# Side-chain swaps in a minibinder against a DUF2019 domain

A phenylalanine on one of the target's helices lay at the middle of the site, where side chains from two binder helices met around its ring. The target was a DUF2019 domain-containing protein from Colwelliaceae, and the starting design was an 82-residue minibinder. Every structure and every effect on binding described here was computed, and none was measured.

Target sequence: MDDFIELADLHTATDYADKNSVKNANVVADKMSEIVNSLNSSTEVEKYLSLLTHPNAGSWVAFLLADLSTISKKQKDLCIKKVKSIADGDDVNSFGAQMWLSERGF

Starting design: SPFYIEPPFESEEEMKKLAEILYELLKERGVSDEEIEEILEAIKENPELRVMAQMASKAKSKEQFFRLLDIASKSYRRIRSQ

The two are predicted to dock like this:
Amino acid sequence: MDDFIELADLHTATDYADKNSVKNANVVADKMSEIVNSLNSSTEVEKYLSLLTHPNAGSWVAFLLADLSTISKKQKDLCIKKVKSIADGDDVNSFGAQMWLSERGF
Amino acid sequence: SPFYIEPPFESEEEMKKLAEILYELLKERGVSDEEIEEILEAIKENPELRVMAQMASKAKSKEQFFRLLDIASKSYRRIRSQ
Repeated sequence: MDDFIELADLHTATDYADKNSVKNANVVADKMSEIVNSLNSSTEVEKYLSLLTHPNAGSWVAFLLADLSTISKKQKDLCIKKVKSIADGDDVNSFGAQMWLSERGF
Repeated sequence: SPFYIEPPFESEEEMKKLAEILYELLKERGVSDEEIEEILEAIKENPELRVMAQMASKAKSKEQFFRLLDIASKSYRRIRSQ
């Protein structure tokens, strides 16, 4: 879980003037997706859901756990609520959140 | 993927194509020619705004474009006030 938080912090630190930094942000996002897709117990899922309020990791928990086939309706609704909150922001993640919602009909 | 970020355009040709797309969409919203030029200049000068403009230009609908524009406007105000 500390690895996931570190990846989220790295993604937040992206320097948009630097092409390599932007490419690395995409690699970092892929690594976070791999971590979430490897979760295989309800205990681990709940542990990650506790990060929804984390400054940087909360966005990625919401984006990634919402798509897991193993989460409950209530857990998915918590993730969707968080994504809607992120979409009200003012940065590139807010753009991603808005596109994420649009793709899913929310 | 909504998580994929294209690197900011650097070539004059790519910037011109982006500007043409944005100009048409902003005119449809009723934005004045003078304000559109100010927006395009800000995008040329700021890589974060440019990345946002590139993402907005790929919106699937006018409604999505205007929601993304609202986010970009907040970002512009934040950056300008710094």

That phenylalanine was the target's F95. The binder's N-terminal loop ran past the target's Y16, N26 and W60, its third helix faced Y16 and F95, and its fourth helix reached from F95 to an acidic loop around D90. Each candidate carried one or more swaps in the binder and was compared with the baseline, the best design up to that point.

## I to L at position 5, S to V at position 75, I to M at position 79

In the binder's loop, I5 lay against the target's Y16, V22 and V92, with a backbone hydrogen bond to N26. In the fourth helix, S75 hydrogen-bonded to the backbone of the target's D90, while I79 had no lasting contact. The candidate came out far behind in the prediction. L5 lost V92, V75 touched D90 without bonding to it, and M79 stayed clear of the target. The lost serine bond was a plausible cost, though no swap was isolated.

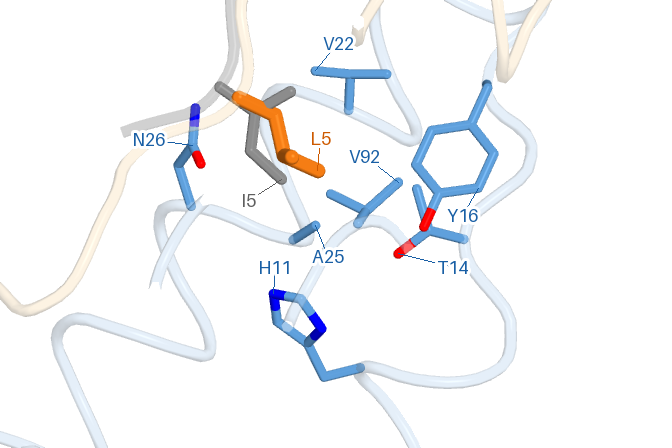
I to L at position 5 near the target's Y16, V22, N26 and V92, with the old side chain gray, the new one orange and target residues blue. Here and below, any dashes link polar atoms that lie close in one sampled model; only those that persist from model to model count as bonds in the text.

## E to W at position 10, M to L at position 55, R to N at position 67

The binder's loop residue E10 formed a salt bridge with the target's K19. M55, in the third helix, rested on F95, and R67, in the fourth, hydrogen-bonded to Q98. Together the swaps were predicted to destabilize the complex severely. The binder could not be placed reliably, so the cause remained open, although tryptophan could not have kept the charge pair.

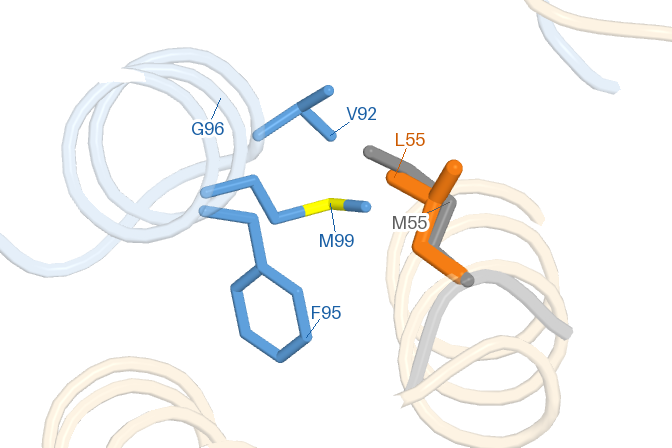
M to L at position 55, beside the target's V92, F95 and M99.

## I to E at position 5

This swap put an acid where I5 met the target's Y16, V22 and V92. The candidate was predicted to bind far more weakly. No dependable arrangement emerged, perhaps because a carboxylate among these largely nonpolar groups would shed water without finding a compensating partner.

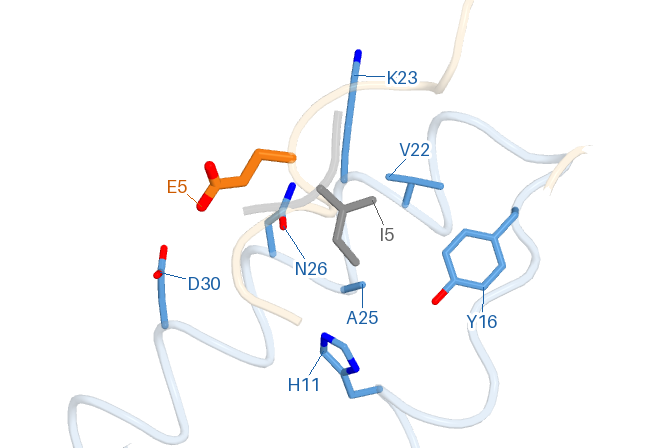
I to E at position 5, laid onto the earlier design's pose near the target's Y16, V22 and N26.

## E to R at position 10, L to I at position 68, K to Q at position 74

The binder's E10 paired with the target's K19. In the fourth helix, L68 touched the target's F95 and Q98, while K74 lay along D90 and bonded to the backbone of D88. The prediction put this candidate far behind, with its position on the target uncertain. Arginine might have repelled K19, and glutamine removed a positive charge beside the acidic loop, but the effects could not be separated.

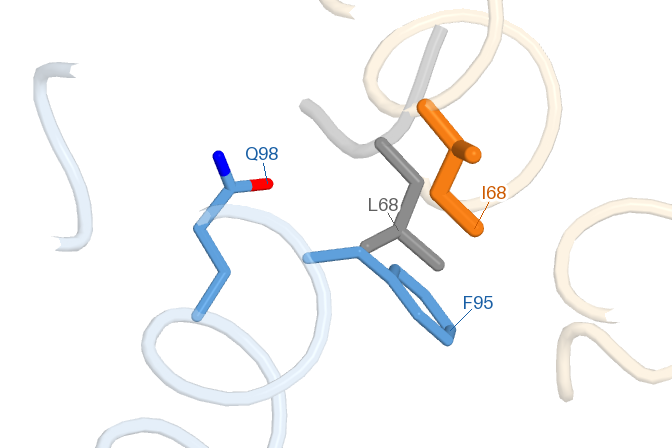
L to I at position 68, beside the target's F95 and Q98.

## I to H at position 5

Here an imidazole replaced the isoleucine that touched the target's Y16, V22 and V92. Much weaker binding was predicted. H5 kept V92 and the backbone bond to N26 but left Y16 and V22, and the binder's V51 also lost Y16. A polar ring probably suited this patch less well than an aliphatic chain.

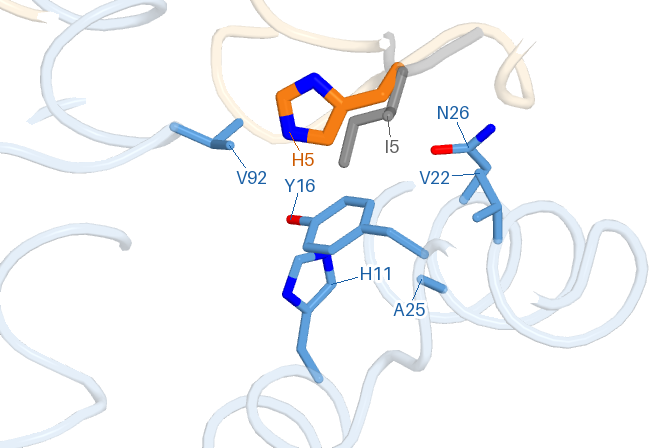
I to H at position 5, among the target's Y16, V22, N26 and V92.

## Y to K at position 4

The binder's Y4, in the N-terminal loop, leaned against the target's N26. The swap was predicted to stabilize the complex, and this candidate became the baseline. K4 still touched N26 and added a salt bridge to the target's D30. That charge pair likely outweighed the hydrogen bonds lost from the binder's Q64 and R67.

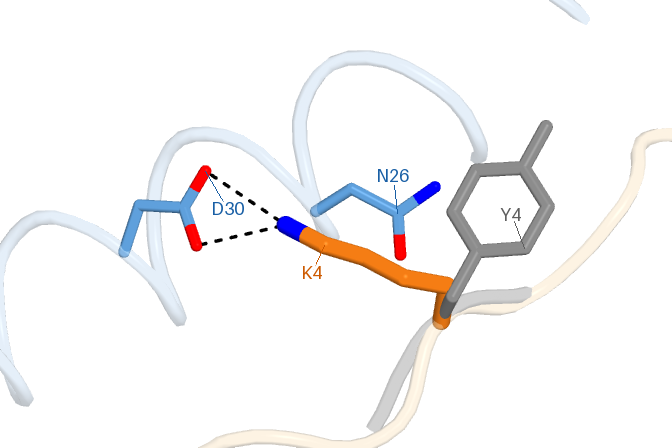
Y to K at position 4, with the target's N26 and D30.

## M to Y at position 55

From the third helix, M55 reached the target's F95. With tyrosine there, the design came out behind in the prediction. Y55 touched both F95 and M99, so lost contact did not explain the result. A rigid ring may have fitted less comfortably than flexible methionine.

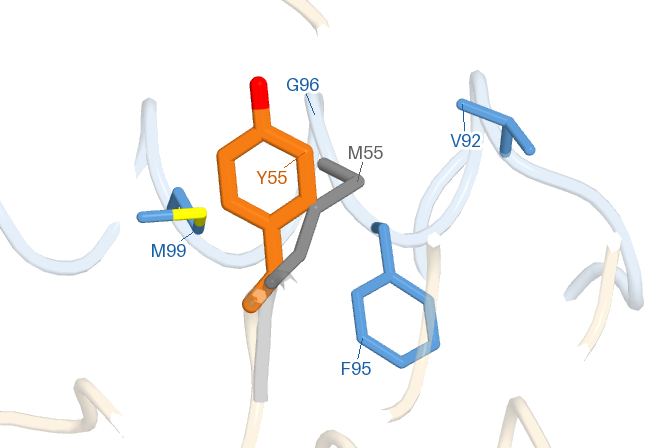
M to Y at position 55, next to the target's F95 and M99.

## F to N at position 3

In this baseline, the binder's loop residue F3 nestled against the target's W60, F63 and G96. The candidate was predicted to bind more weakly. N3 retained only G96, suggesting that a short amide gave up the aromatic contacts without supplying anything in exchange.

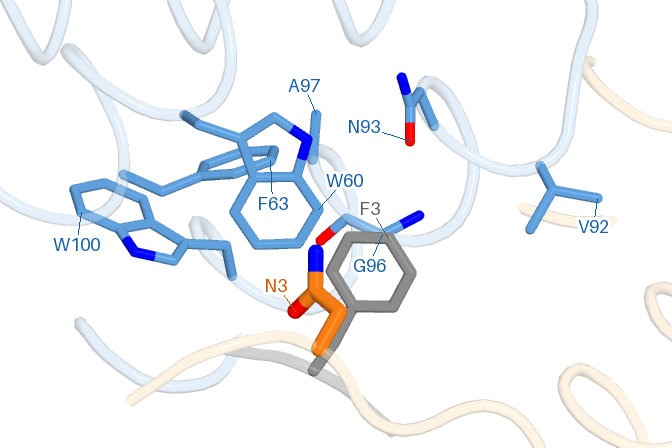
F to N at position 3, near the target's W60, F63 and G96.

## F to Q at position 3

A longer amide replaced the same ring beside the target's W60, F63 and G96. This candidate came out about level in the prediction, and F3 was retained. Q3 instead touched the target's M99 and hydrogen-bonded to E103, while the binder's S1 gained contacts with V92 and N93. Glutamine's extra reach apparently allowed compensation that asparagine had not found.

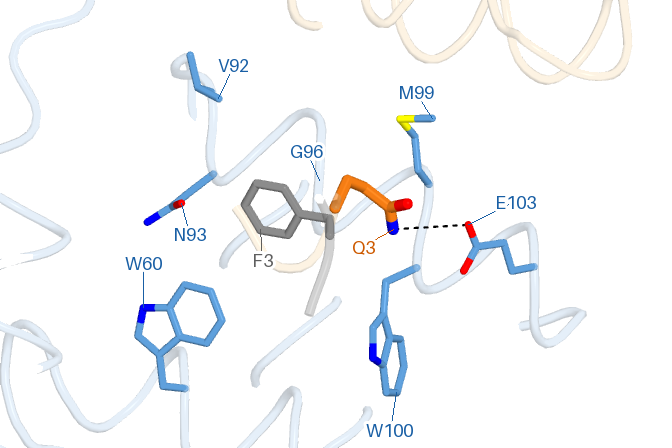
F to Q at position 3, with the target's W60, M99 and E103.

## S to P at position 1, I to L at position 5, L to R at position 68

The binder's S1 had no persistent partner, I5 met the target's Y16, V22 and V92, and L68 touched F95 and Q98. The combination was predicted to bind more tightly, and all three swaps entered the baseline. P1 settled on V92, while L5 kept Y16 and the backbone bond to N26. R68 lay along F95 and M99 and formed a salt bridge with E103. The binder's F3 also shifted from W60 and F63 to F95.

Arginine suits a nonpolar surface bordered by an acid, since its stem can cover one while its tip pairs with the other. Even so, no single swap could be credited, and L5 had also appeared in a candidate that fell far behind.

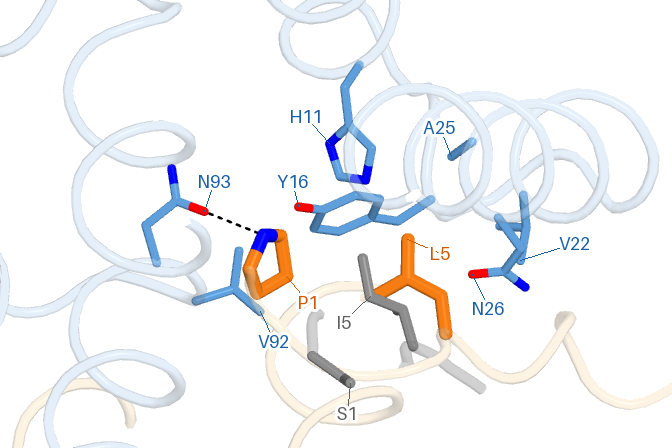
I to L at position 5 and S to P at position 1, near the target's H11, Y16, N26 and V92.

## S to V at position 75

The binder's S75 hydrogen-bonded to the backbone of the target's D90. On its own, this swap was predicted to destabilize the complex. V75 touched D91 but, having no hydroxyl, probably left the loop backbone without a useful partner.

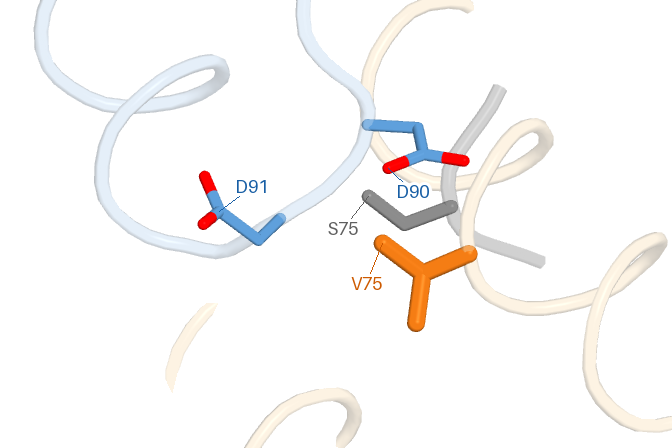
S to V at position 75, beside the target's D90 and D91.

## R to K at position 78

R78, in the binder's fourth helix, held the target's D90 through both a salt bridge and a hydrogen bond to its backbone. The lysine candidate came out behind in the prediction. K78 still touched D90 but made neither bond, so in this setting keeping the charge was apparently insufficient.

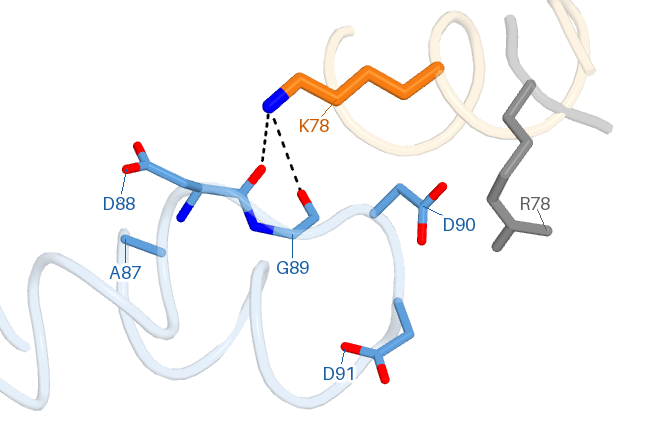
R to K at position 78, facing the target's loop from A87 to D91.

## K to L at position 74

The binder's K74 ran along the target's D90 and now bonded to the backbone of G89. A large destabilization was predicted. L74 merely grazed Q98, and the binder's R78 lost its bond to the D90 backbone. Removing the amine likely loosened the wider hold on this acidic loop.

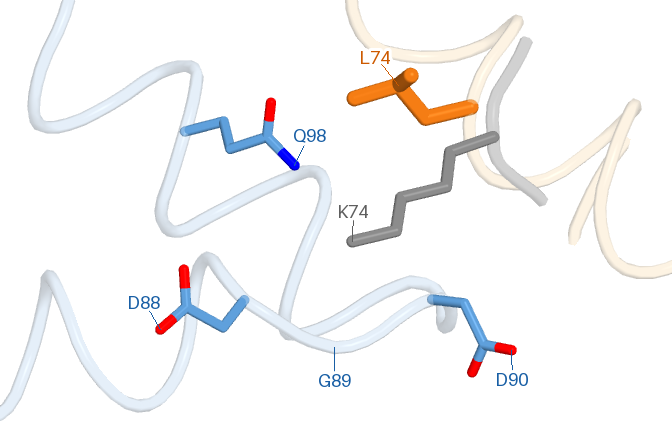
K to L at position 74, with the target's G89, D90 and Q98.

## M to V at position 52, R to S at position 67, K to S at position 74

M52, in the binder's third helix, contacted the target's D91, V92 and F95. R67 only brushed S102, and K74 engaged G89 and D90. This candidate was predicted to bind far more weakly, and no trustworthy placement was found. Shortening either M52 or K74 could have mattered, but the swaps could not be judged separately.

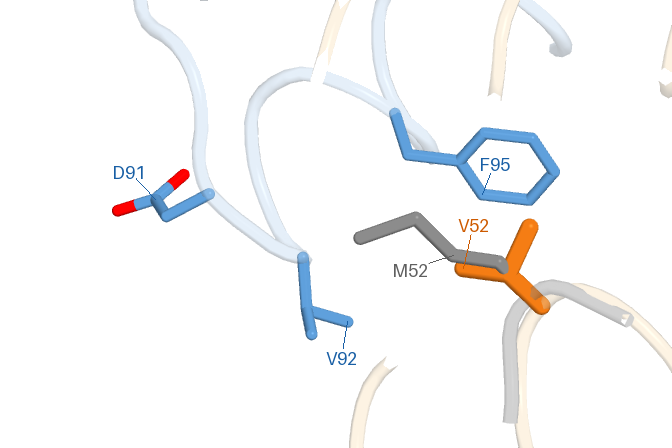
M to V at position 52, near the target's D91, V92 and F95.

## S to N at position 75

An amide replaced the hydroxyl that bonded to the backbone of the target's D90. The design came out far behind in the prediction. N75 touched D90 without making that bond. Taken with valine, this suggested that the position needed serine's small size and bonding geometry, beyond polarity alone.

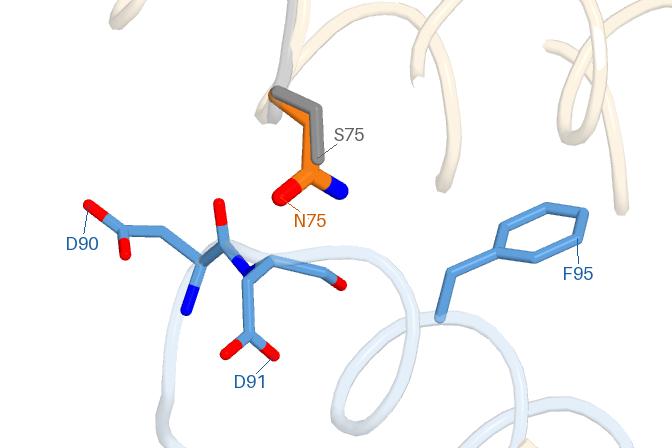
S to N at position 75, with the target's D90, D91 and F95.

## I to A at position 71

I71, in the binder's fourth helix, lay against the target's F95, Q98 and M99. The alanine candidate was predicted to bind more tightly and became the baseline. A71 still touched F95 and Q98 and gained a backbone hydrogen bond to Q98, while the binder's S75 added a bond to the backbone of D91. The smaller side chain probably let the helix seat more closely.

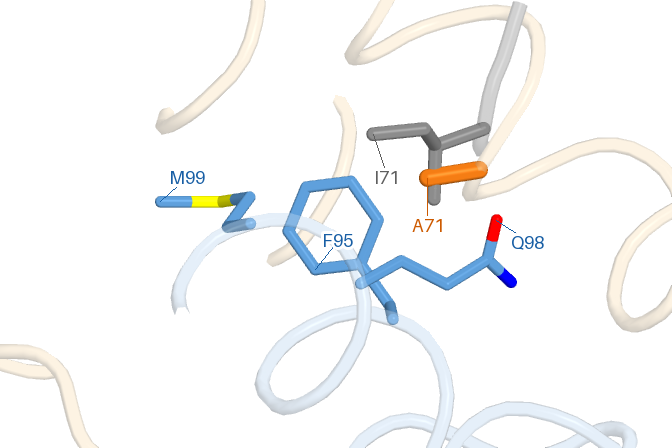
I to A at position 71, beside the target's F95, Q98 and M99.

## R to K at position 78, with A71 present

In the new baseline, R78 still made its salt bridge and backbone hydrogen bond with the target's D90. Predicted binding was essentially unchanged by the swap, and arginine stayed. This time K78 preserved both bonds, perhaps because a reseated helix brought D90 within reach. Lysine thus seemed adequate only where it could reproduce arginine's interactions.

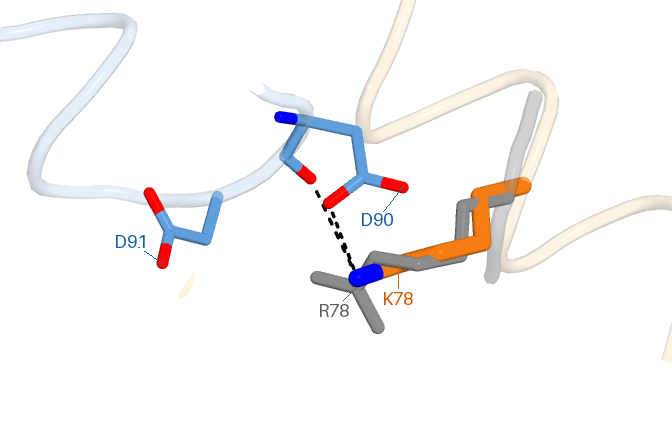
R to K at position 78, beside the target's D90 and D91.

## A to R at position 71

The binder's A71 touched the target's F95 and Q98, with a backbone bond to the latter. Arginine was predicted to destabilize the complex greatly. R71 kept touching both and bonded to the backbone of the target's A87, but the Q98 bond vanished, as did the bond from the binder's S75 to D91. Its bulk likely undid the close fit that alanine had allowed.

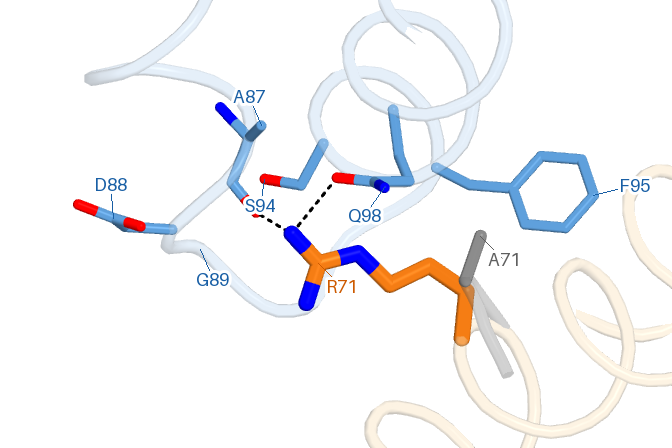
A to R at position 71, among the target's A87, F95 and Q98.

## The final design

The best design was the baseline that introduced A71, and it came out far ahead of the start in the prediction. It also carried P1, K4, L5 and R68. Its interface was modelled with confidence, although the earlier salt bridge from K4 to the target's D30 no longer appeared.

Final design: PPFKLEPPFESEEEMKKLAEILYELLKERGVSDEEIEEILEAIKENPELRVMAQMASKAKSKEQFFRRLDAASKSYRRIRSQ

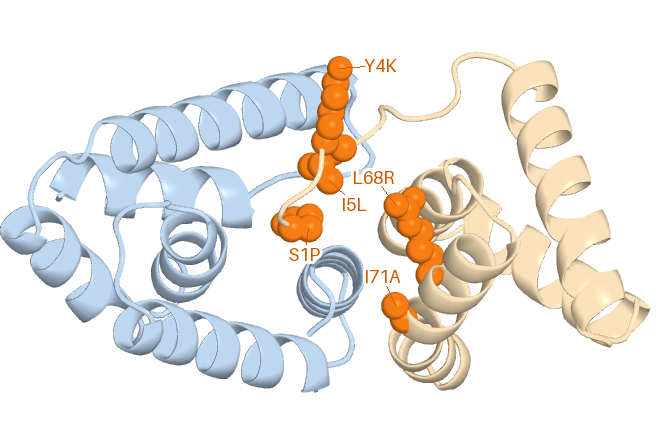
The whole final complex, with the target pale blue, the binder pale orange and the side chains that differ from the start shown as orange spheres.

## What the target wanted

Around the target's F95, the predictions favored close nonpolar cover, supplied in the final design by the binder's F3, M52, M55, A71 and A72. Position 71 did best with a small side chain, and methionine was preferred to tyrosine at 55. R68 bridged this surface and the target's E103, though its benefit was never isolated.

At the target's acidic loop around D90, the predictions favored lysine at binder position 74, serine at 75 and arginine at 78, all bonding to the target's backbone. In the binder's loop, they favored an aliphatic residue at 5 beside the target's Y16, lysine over tyrosine at 4, and phenylalanine or glutamine at 3. E10 remained paired with the target's K19, but was never swapped alone.

The predictions weighed against glutamate or histidine at binder position 5, asparagine at 3, arginine at 71, leucine at 74, and valine or asparagine at 75.